# Nanobody design against a plant leucine-rich repeat domain

A lone tryptophan, set in a helix, was the most distinctive residue of the site on this target, a leucine-rich repeat-containing N-terminal plant-type domain-containing protein from Pentapetalae. The rest of the site comprised a short strand and loops. The binder was a 124-residue nanobody, numbered sequentially along its chain.

Target sequence: MFQFDISKVKVSKTVNLLDLNHNGITGSIPVQWTQLSLQSFNASYNRLCGPIPKGGDLQRFDAYAYLHNKCLCGAPLQRCK

Starting nanobody: QVQLVESGGGLVQAGGSLRLSCAASERLSSLYIVGWFRQAPGKEREFVAAIALVFDTTDYADSVKGRFTISRDNNKNTISLQMNSLKPEDTAVYYCAANRKFTLEYTPSSFAHWGQGTQVTVSS

A model of the two together, with the target as the first chain:
């Protein structure tokens, strides 16, 4: 099985739809993704950790987009401690 | 549907090189991942290399790491596989495959679109 750490991964700024659900992806969502203009996002059912970056569109998606991960925090999920 | 056409196969002596190309019928930006698989006579289709187009990241089977390089050309709408230091055990039909969804499982059943294949024969 392919292990994929997303922490330093860049995405093309032309991407509007980013659906990564059910892939076992590890790491934290890069702060650079706040520069994307996303219409749709789904990172559920992975192994992500860390704060959901502030800025851009990331914190405005429904909590469903982030559920079933290892230790994500920050809006729309519970506050980071 | 996405149509994929492979080219660049042929006969080469061991230690030689070949470059395979996969042409897609639509822009690469509509695909999340493109991979190369191969199938030797009497064997199952096995993973060779993949490029996650949305992330521009690559992965390789252990048997080809350091010898094969997958790359993309957005202008020509092609994915290439540069194969160096070829061995007789690399002899197979090579298939280009693609998917409109991201996958971490590099099995034939995880890819929705397939080319017809191109023969690579490596003689000793």
């Amino acid at each position: 099985m392919f292990q994929f750490d997303i922490s330093k991964v860049k995405v093309s700024k032309t991407v509007n739809l980013l659906d990564l659900n059910h892939n076992g992806i590890t790491g934290s969502i890069p702060v650079q993704w706040t520069q994307l203009s996303l219409q749709s996002f789904n990172a559920s059912y992975n192994r992500l950790c860390g704060p959901i970056p502030k800025g851009g569109d990331l914190q405005r998606f429904d909590a469903y987009a982030y559920l079933h991960n290892k230790c994500l925090c920050g809006a729309p999920l519970q506050r980071c401690k | 549907q996405v149509q994929l056409v492979e080219s660049g196969g042929g006969l080469v002596q061991a230690g030689g090189s070949l470059r395979l190309s996969c042409a897609a019928s639509e822009r690469l930006s509509s695909l999340y991942i493109v991979g190369w698989f191969r199938q030797a006579p009497g064997k199952e289709r096995e993973f060779v290399a993949a490029i996650a187009l949305v992330f521009d990241t690559t992965d390789y089977a252990d048997s080809v790491k350091g010898r094969f390089t997958i790359s993309r050309d957005n202008n020509k709408n092609t994915i290439s596989l540069q194969m160096n230091s070829l061995k007789p055990e690399d002899t197979a039909v090579y298939y280009c495959a693609a998917n409109r969804k991201f996958t971490l499982e590099y099995t034939p059943s995880s890819f929705a679109h397939w080319g017809q294949g191109t023969q690579v024969t490596v003689s000793s």

All structures and binding changes here came from computer modelling, and none was measured. Each step made one or more replacements in the current lead, meaning the best design up to that point.

## CDR3 and CDR2 at the target's N-terminus

Benchmarked against the starting design, the L104G variant ranked lower for predicted binding. Neither could be placed reliably on the target, so contacts could not explain the difference. Glycine removes a hydrophobic side chain and makes a loop more flexible, and either effect may have hurt CDR3. The starting design remained the current lead.

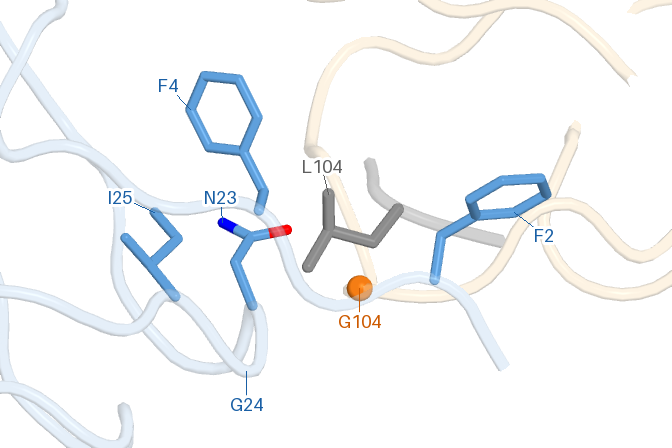
L104G near target F2, F4 and N23, with the old side chain in gray, the new one in orange and target residues in blue. The close-ups each come from a single predicted structure, whose polar contacts are dashed; the text follows the consensus of the predictions, so the two can differ.

D59F on the binder sent predicted binding far up. The model now settled on a pose, in which the new CDR2 phenylalanine lay against target F2 and F4. An aromatic ring probably suited these two nonpolar rings much better than aspartate, whose charge is costly to bury. This variant became the current lead.

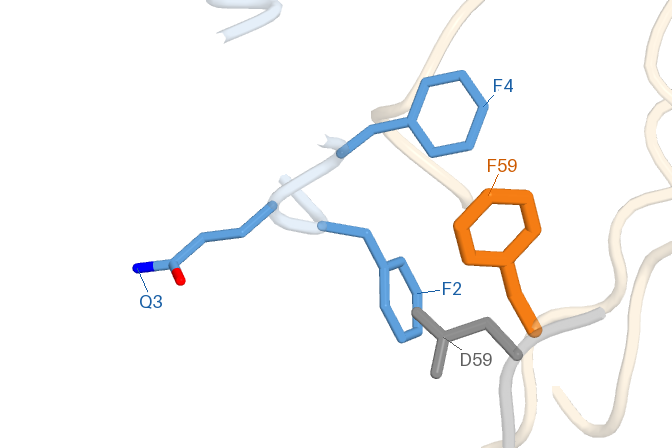
D59F beside target F2, Q3 and F4.

The computed binding call for T57V was essentially no change. Threonine and valine have nearly the same shape, and both rested on target F4 from this CDR2 position. Exchanging a hydroxyl for a methyl apparently mattered little, and the replacement was not kept.

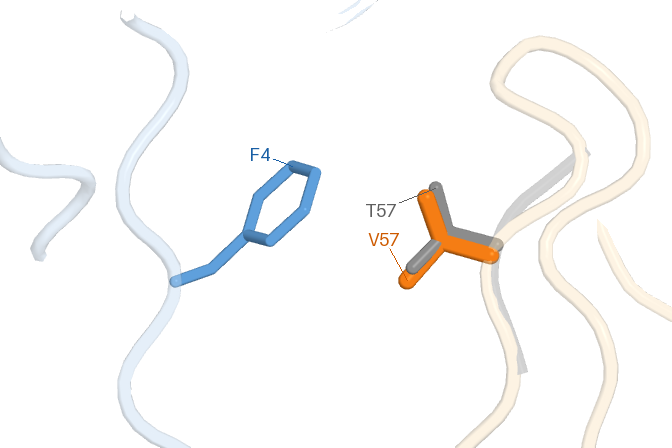
T57V next to target F4.

## CDR2 and CDR1 around the target's strand

V54I left the nanobody about as good a binder in the prediction. In CDR2, valine had packed against target V15, whereas the longer isoleucine only grazed target K10, V11, S12, L18 and L20. Several glancing contacts seemed to be worth about as much as the one they displaced. Valine stayed.

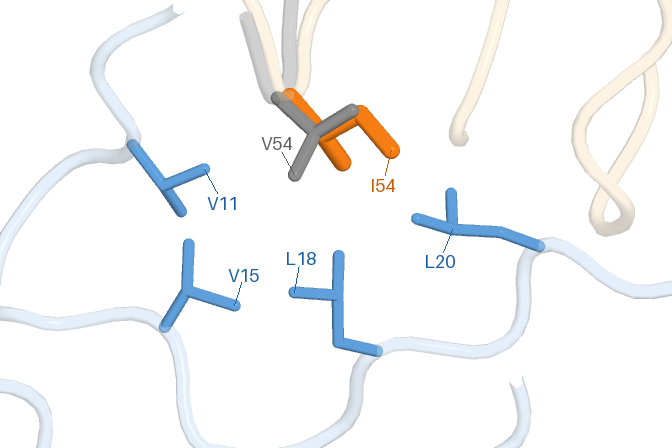
V54I among target V11, V15, L18 and L20.

The S30F variant's modelled grip was neither clearly tighter nor looser than before. Neither serine nor phenylalanine at this CDR1 position made lasting contact with the target, so the added ring had no evident partner. The current lead was unchanged.

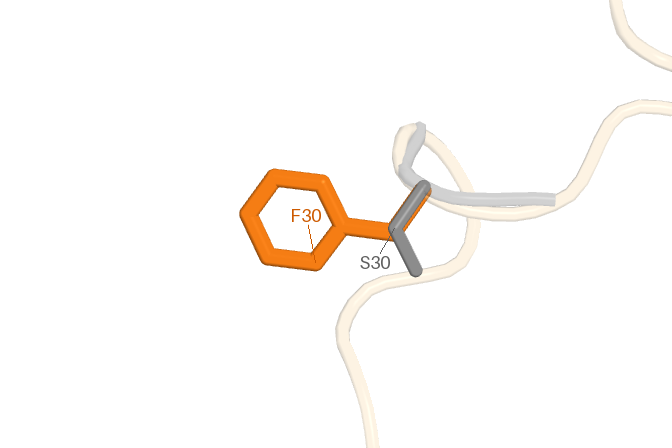
S30F, with no target residue near enough to be drawn.

## The three loops and the target's hydrophobic face

Per the model, binding moved upward after I33T/T57V/E105D/S110R. Binder positions 33 (CDR1) and 110 (CDR3) had no persistent target contact before or after. Position 57 still lay on target F4, and position 105 in CDR3 still just brushed target M1. The one new contact arose elsewhere, between binder F55 and target I6.

The gain may have been indirect, perhaps through a shift in the loops, and could not be assigned to any one replacement. All four were carried forward.

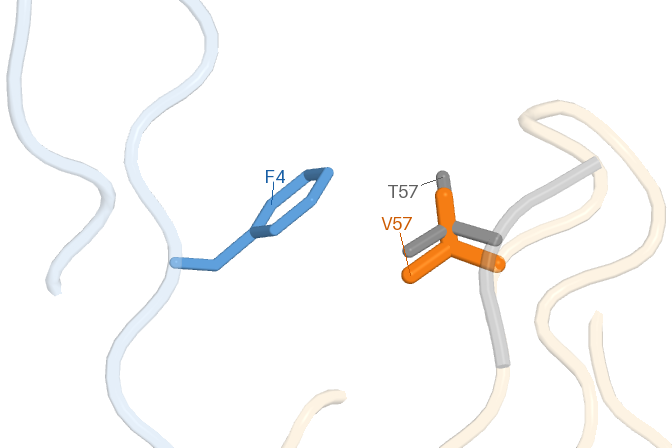
T57V, one of this step's replacements, beside target F4.

Set against the current lead, F55I ranked far lower for predicted binding. From CDR2, F55 had packed into a hydrophobic cluster formed by target F4, I6, V9, V11, L18, L20 and W33. With isoleucine, no reliable pose remained. Hydrophobicity alone was apparently insufficient, as a short, branched side chain probably could not fill the space the ring had occupied. F55 was retained.

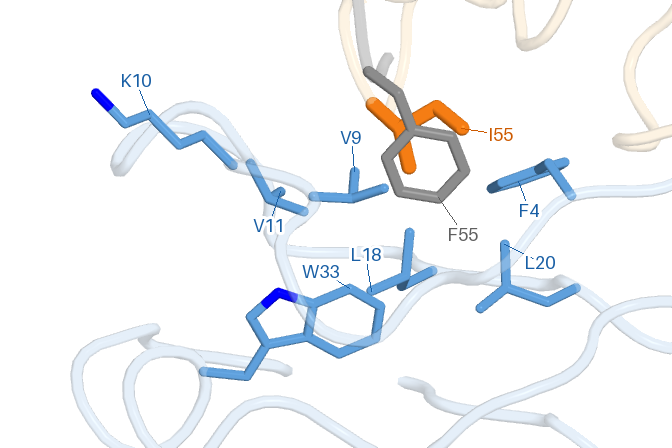
F55I amid target F4, V9, V11, L18, L20 and W33.

Y32T/F55M/L104Y took computed binding sharply down, and the variant was dropped. The model could no longer place the binder with confidence. Besides the F55 ring, the change removed binder Y32, which had hydrogen-bonded from CDR1 to the backbone of target L17. It also replaced L104, which had packed against target F2, F4 and N23 while its backbone hydrogen-bonded to the F2 backbone and to N23.

Flexible methionine may have been a poor substitute for a rigid ring, and tyrosine may have crowded position 104, but the effects could not be separated.

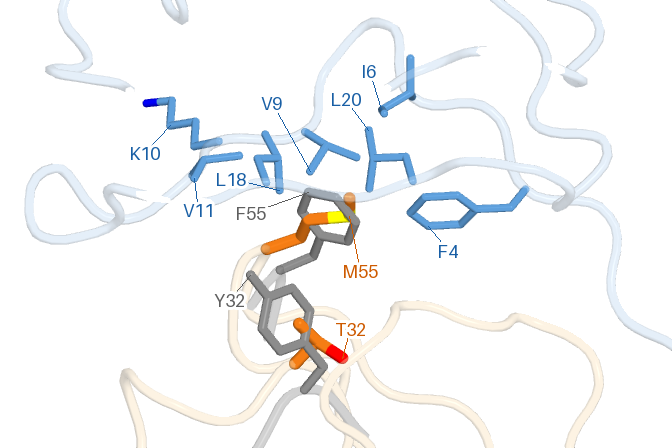
F55M and Y32T, shown with target F4, I6, V9, V11, L18 and L20.

The predicted binding call for Y32M/F55H/F59N/Y106I was a large loss. No dependable pose was found. Methionine lacked the hydroxyl of binder Y32, while histidine and asparagine put polar groups where F55 and F59 had met nonpolar surface. Isoleucine replaced the CDR3 ring that had rested on target F2. Any of these could have contributed, and none was kept.

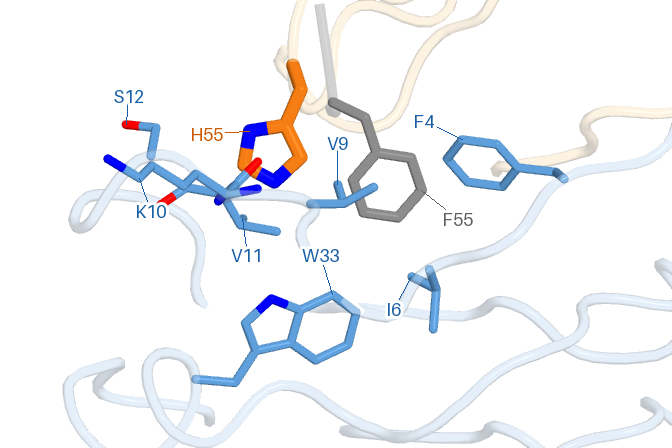
F55H overlaid on the earlier design's pose, near target F4, I6, V9, V11 and W33.

F55Y/T103N/L104V/Y106V left the nanobody a much weaker binder by the model's estimate. Its placement again became uncertain. Tyrosine preserved the ring at position 55 but added a hydroxyl, possibly unwelcome in so nonpolar a cluster. In CDR3, the valines shrank two side chains that had packed on target F2, while T103 had only skimmed target N23. The tyrosine could not be blamed alone, and the current lead stood.

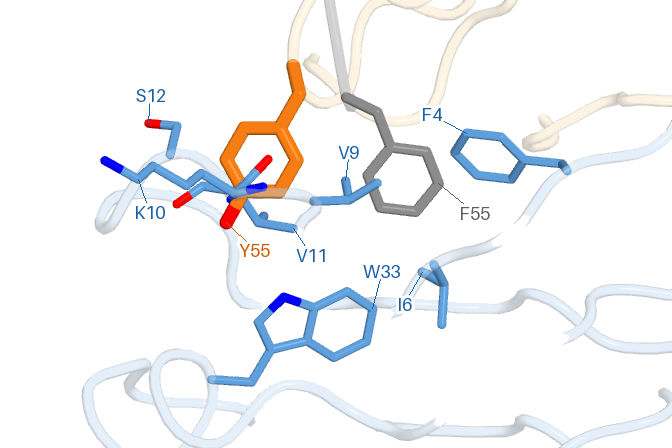
F55Y superimposed on the earlier design's pose, with target F4, I6, V9, V11 and W33.

The F55L/V57I/T103Y variant's predicted grip was far looser than before. Here a pose survived and showed what had gone. Binder L55 reached only target V9 and V11, losing F4, I6, L18, L20 and W33. Binder I57 kept target F4 and added V9, but Y103 found no stable partner, and the unchanged binder F102 came away from target F4 and I25.

Leucine seemed to fill only part of the cluster, although the other replacements may have shared in the loss. The variant was set aside.

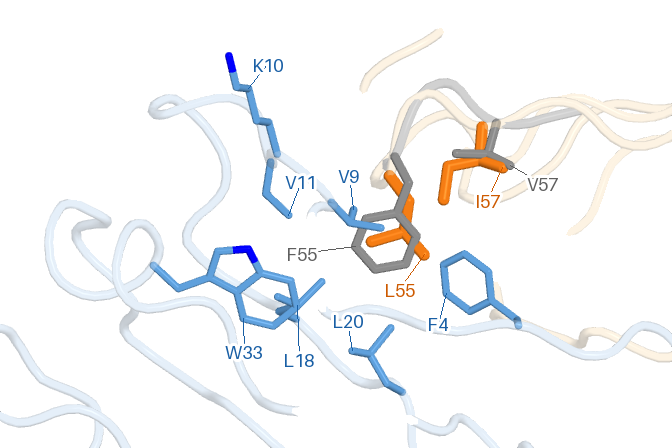
F55L and V57I facing target F4, V9, V11, L18, L20 and W33.

## CDR1 and CDR3 at the loops flanking the strand

Modelled binding moved upward when S30F was made in the current lead, which now carried I33T/T57V/E105D/S110R. Serine had made no lasting contact, but this time the phenylalanine packed against target V15. Binder K101 also gained a hydrogen bond to target N21, while the Y32 bond to the target L17 backbone and the F55 contact with target I6 disappeared.

The same replacement had been neutral earlier, so the intervening changes may have brought CDR1 within reach of V15. The variant became the current lead.

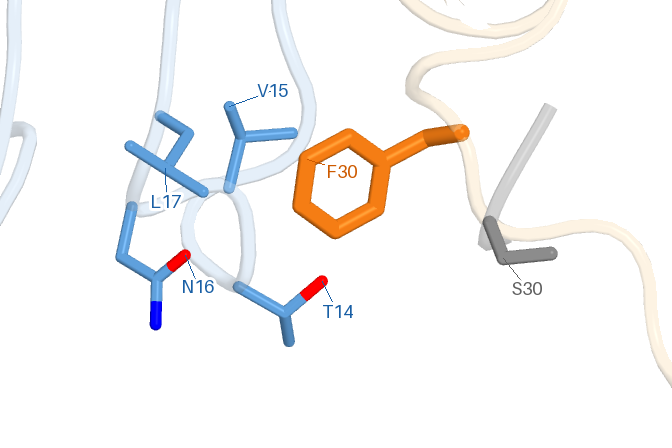
S30F near target T14, V15, N16 and L17, with the old binder overlaid on the new pose.

Benchmarked against the current lead, T103D ranked about equally for predicted binding. Aspartate, like threonine, made only marginal contact with target N23, which probably explained why a charge was tolerated. Binder F55 regained target I6, and K101 lost its bond to target N21. The replacement was not adopted at this step.

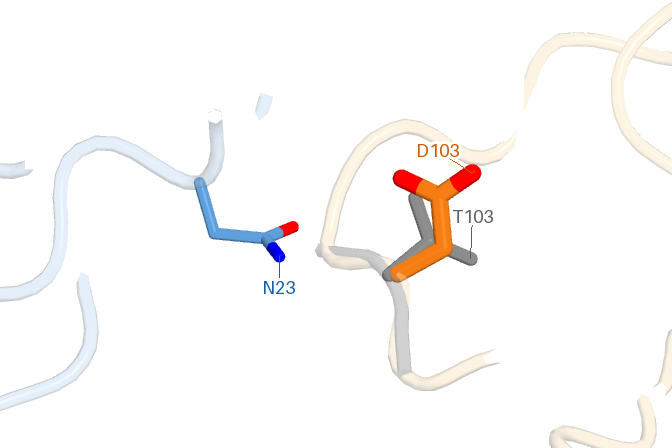
T103D alongside target N23.

F102Y brought expected binding steeply down. In CDR3, F102 had packed against target F4, L20, N23 and I25, and its backbone had hydrogen-bonded to N23. A single added hydroxyl left the model without a trustworthy pose. The ring probably sat in a snug, largely nonpolar space with no room or partner for that group. Phenylalanine stayed.

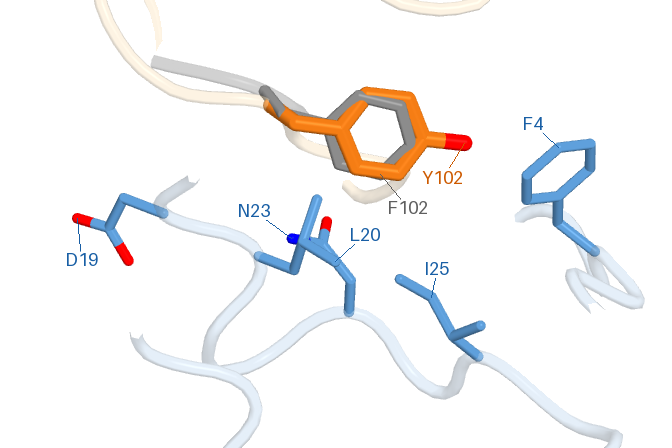
F102Y among target F4, L20, N23 and I25.

The model's binding call for F30Y/T103D/D105R was a gain. Binder Y30 kept the packing on target V15 and added hydrogen bonds to N16 and to the backbone of N16 and L17. R105 packed against target M1, which the shorter aspartate had merely brushed. D103 remained at the fringe of target N23, and the bond from binder K101 to target N21 was lost.

Unlike at position 102, a tyrosine hydroxyl here had polar partners. Since T103D alone had been neutral, Y30 and R105 were the likelier contributors, though their shares were unknown. All three replacements entered the current lead.

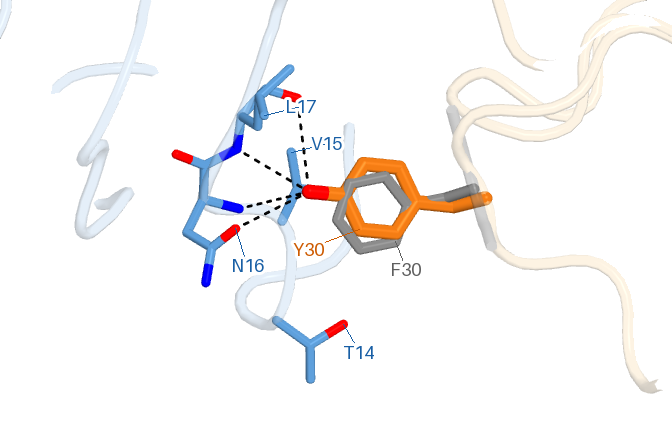
F30Y against target T14, V15, N16 and L17.

Y30N left the nanobody a far weaker binder in the calculation. Asparagine held neither the packing on target V15 nor the hydrogen bonds to N16 and L17, and neighboring binder L31 lost its contact with L17. Binder Y32 recovered its bond to the target L17 backbone, which did not compensate. Asparagine can form hydrogen bonds but was probably too short to reach these partners, so Y30 was kept.

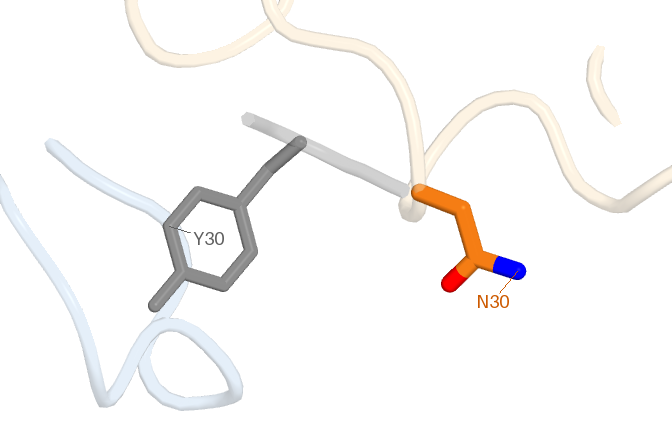
Y30N with the old binder overlaid on the new pose and no target residue close enough to show.

The Y30R/F59Y/F102I/D103T variant's computed grip was much looser than before, and it was discarded. No convincing pose emerged. Arginine displaced the Y30 ring from target V15, tyrosine added a hydroxyl to the ring facing target F2 and F4, and isoleucine removed the F102 ring from target F4, L20, N23 and I25. Position 103 had tolerated both residues beside target N23, so the other three replacements were the more plausible causes.

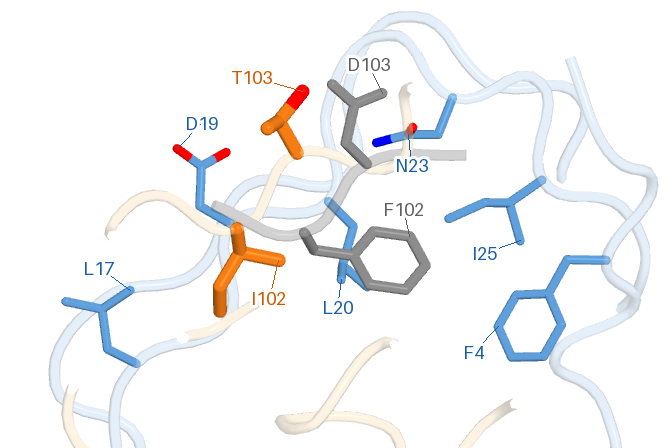
F102I and D103T superimposed on the earlier design's pose, near target F4, L20, N23 and I25.

## The whole interface

The best design overall came from the F30Y/T103D/D105R step and differed from the start by S30Y/I33T/T57V/D59F/T103D/E105R/S110R. It ranked far above the start for predicted binding, and its interface was modelled with confidence.

Final nanobody: QVQLVESGGGLVQAGGSLRLSCAASERLSYLYTVGWFRQAPGKEREFVAAIALVFDVTFYADSVKGRFTISRDNNKNTISLQMNSLKPEDTAVYYCAANRKFDLRYTPSRFAHWGQGTQVTVSS

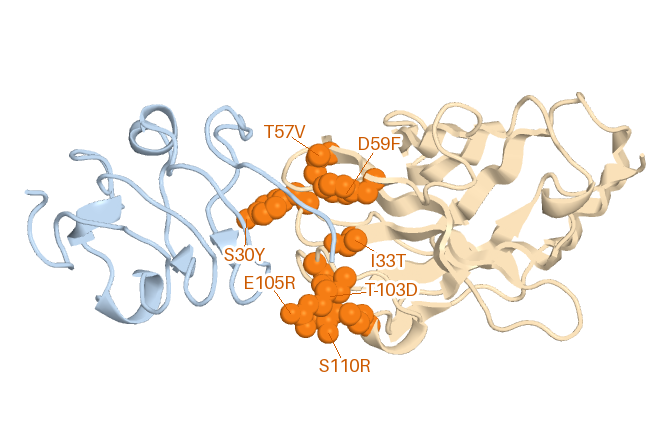
The final complex, with the target in pale blue, the binder in pale orange and side chains that differ from the start as orange spheres.

The predictions favored three binder phenylalanines on the target's hydrophobic face: F55 against F4, V9, V11, L18, L20 and W33; F102 against F4, L20, N23 and I25; and F59 against F2 and F4. Around them, binder F47 in the framework and Y106 covered target F2, while L104 packed on F4 and N23 and made backbone hydrogen bonds to F2 and N23.

At the edge, the model favored an aromatic ring at binder position 30 once it could reach target V15, with tyrosine also bonding to N16 and L17. Binder L31 and V54 added nonpolar contact with target L17 and V15 respectively, and the long R105 side chain reached target M1. Binder positions 54, 57 and 103 tolerated the modest single replacements tried.

The predictions argued against isoleucine at binder position 55, a ring hydroxyl at 102, asparagine at 30 and glycine at 104. Every other substitute for F55 also fared badly, though only in combinations. Overall, they favored plain aromatic rings in the nonpolar center, with hydroxyls placed where the target offered hydrogen-bond partners.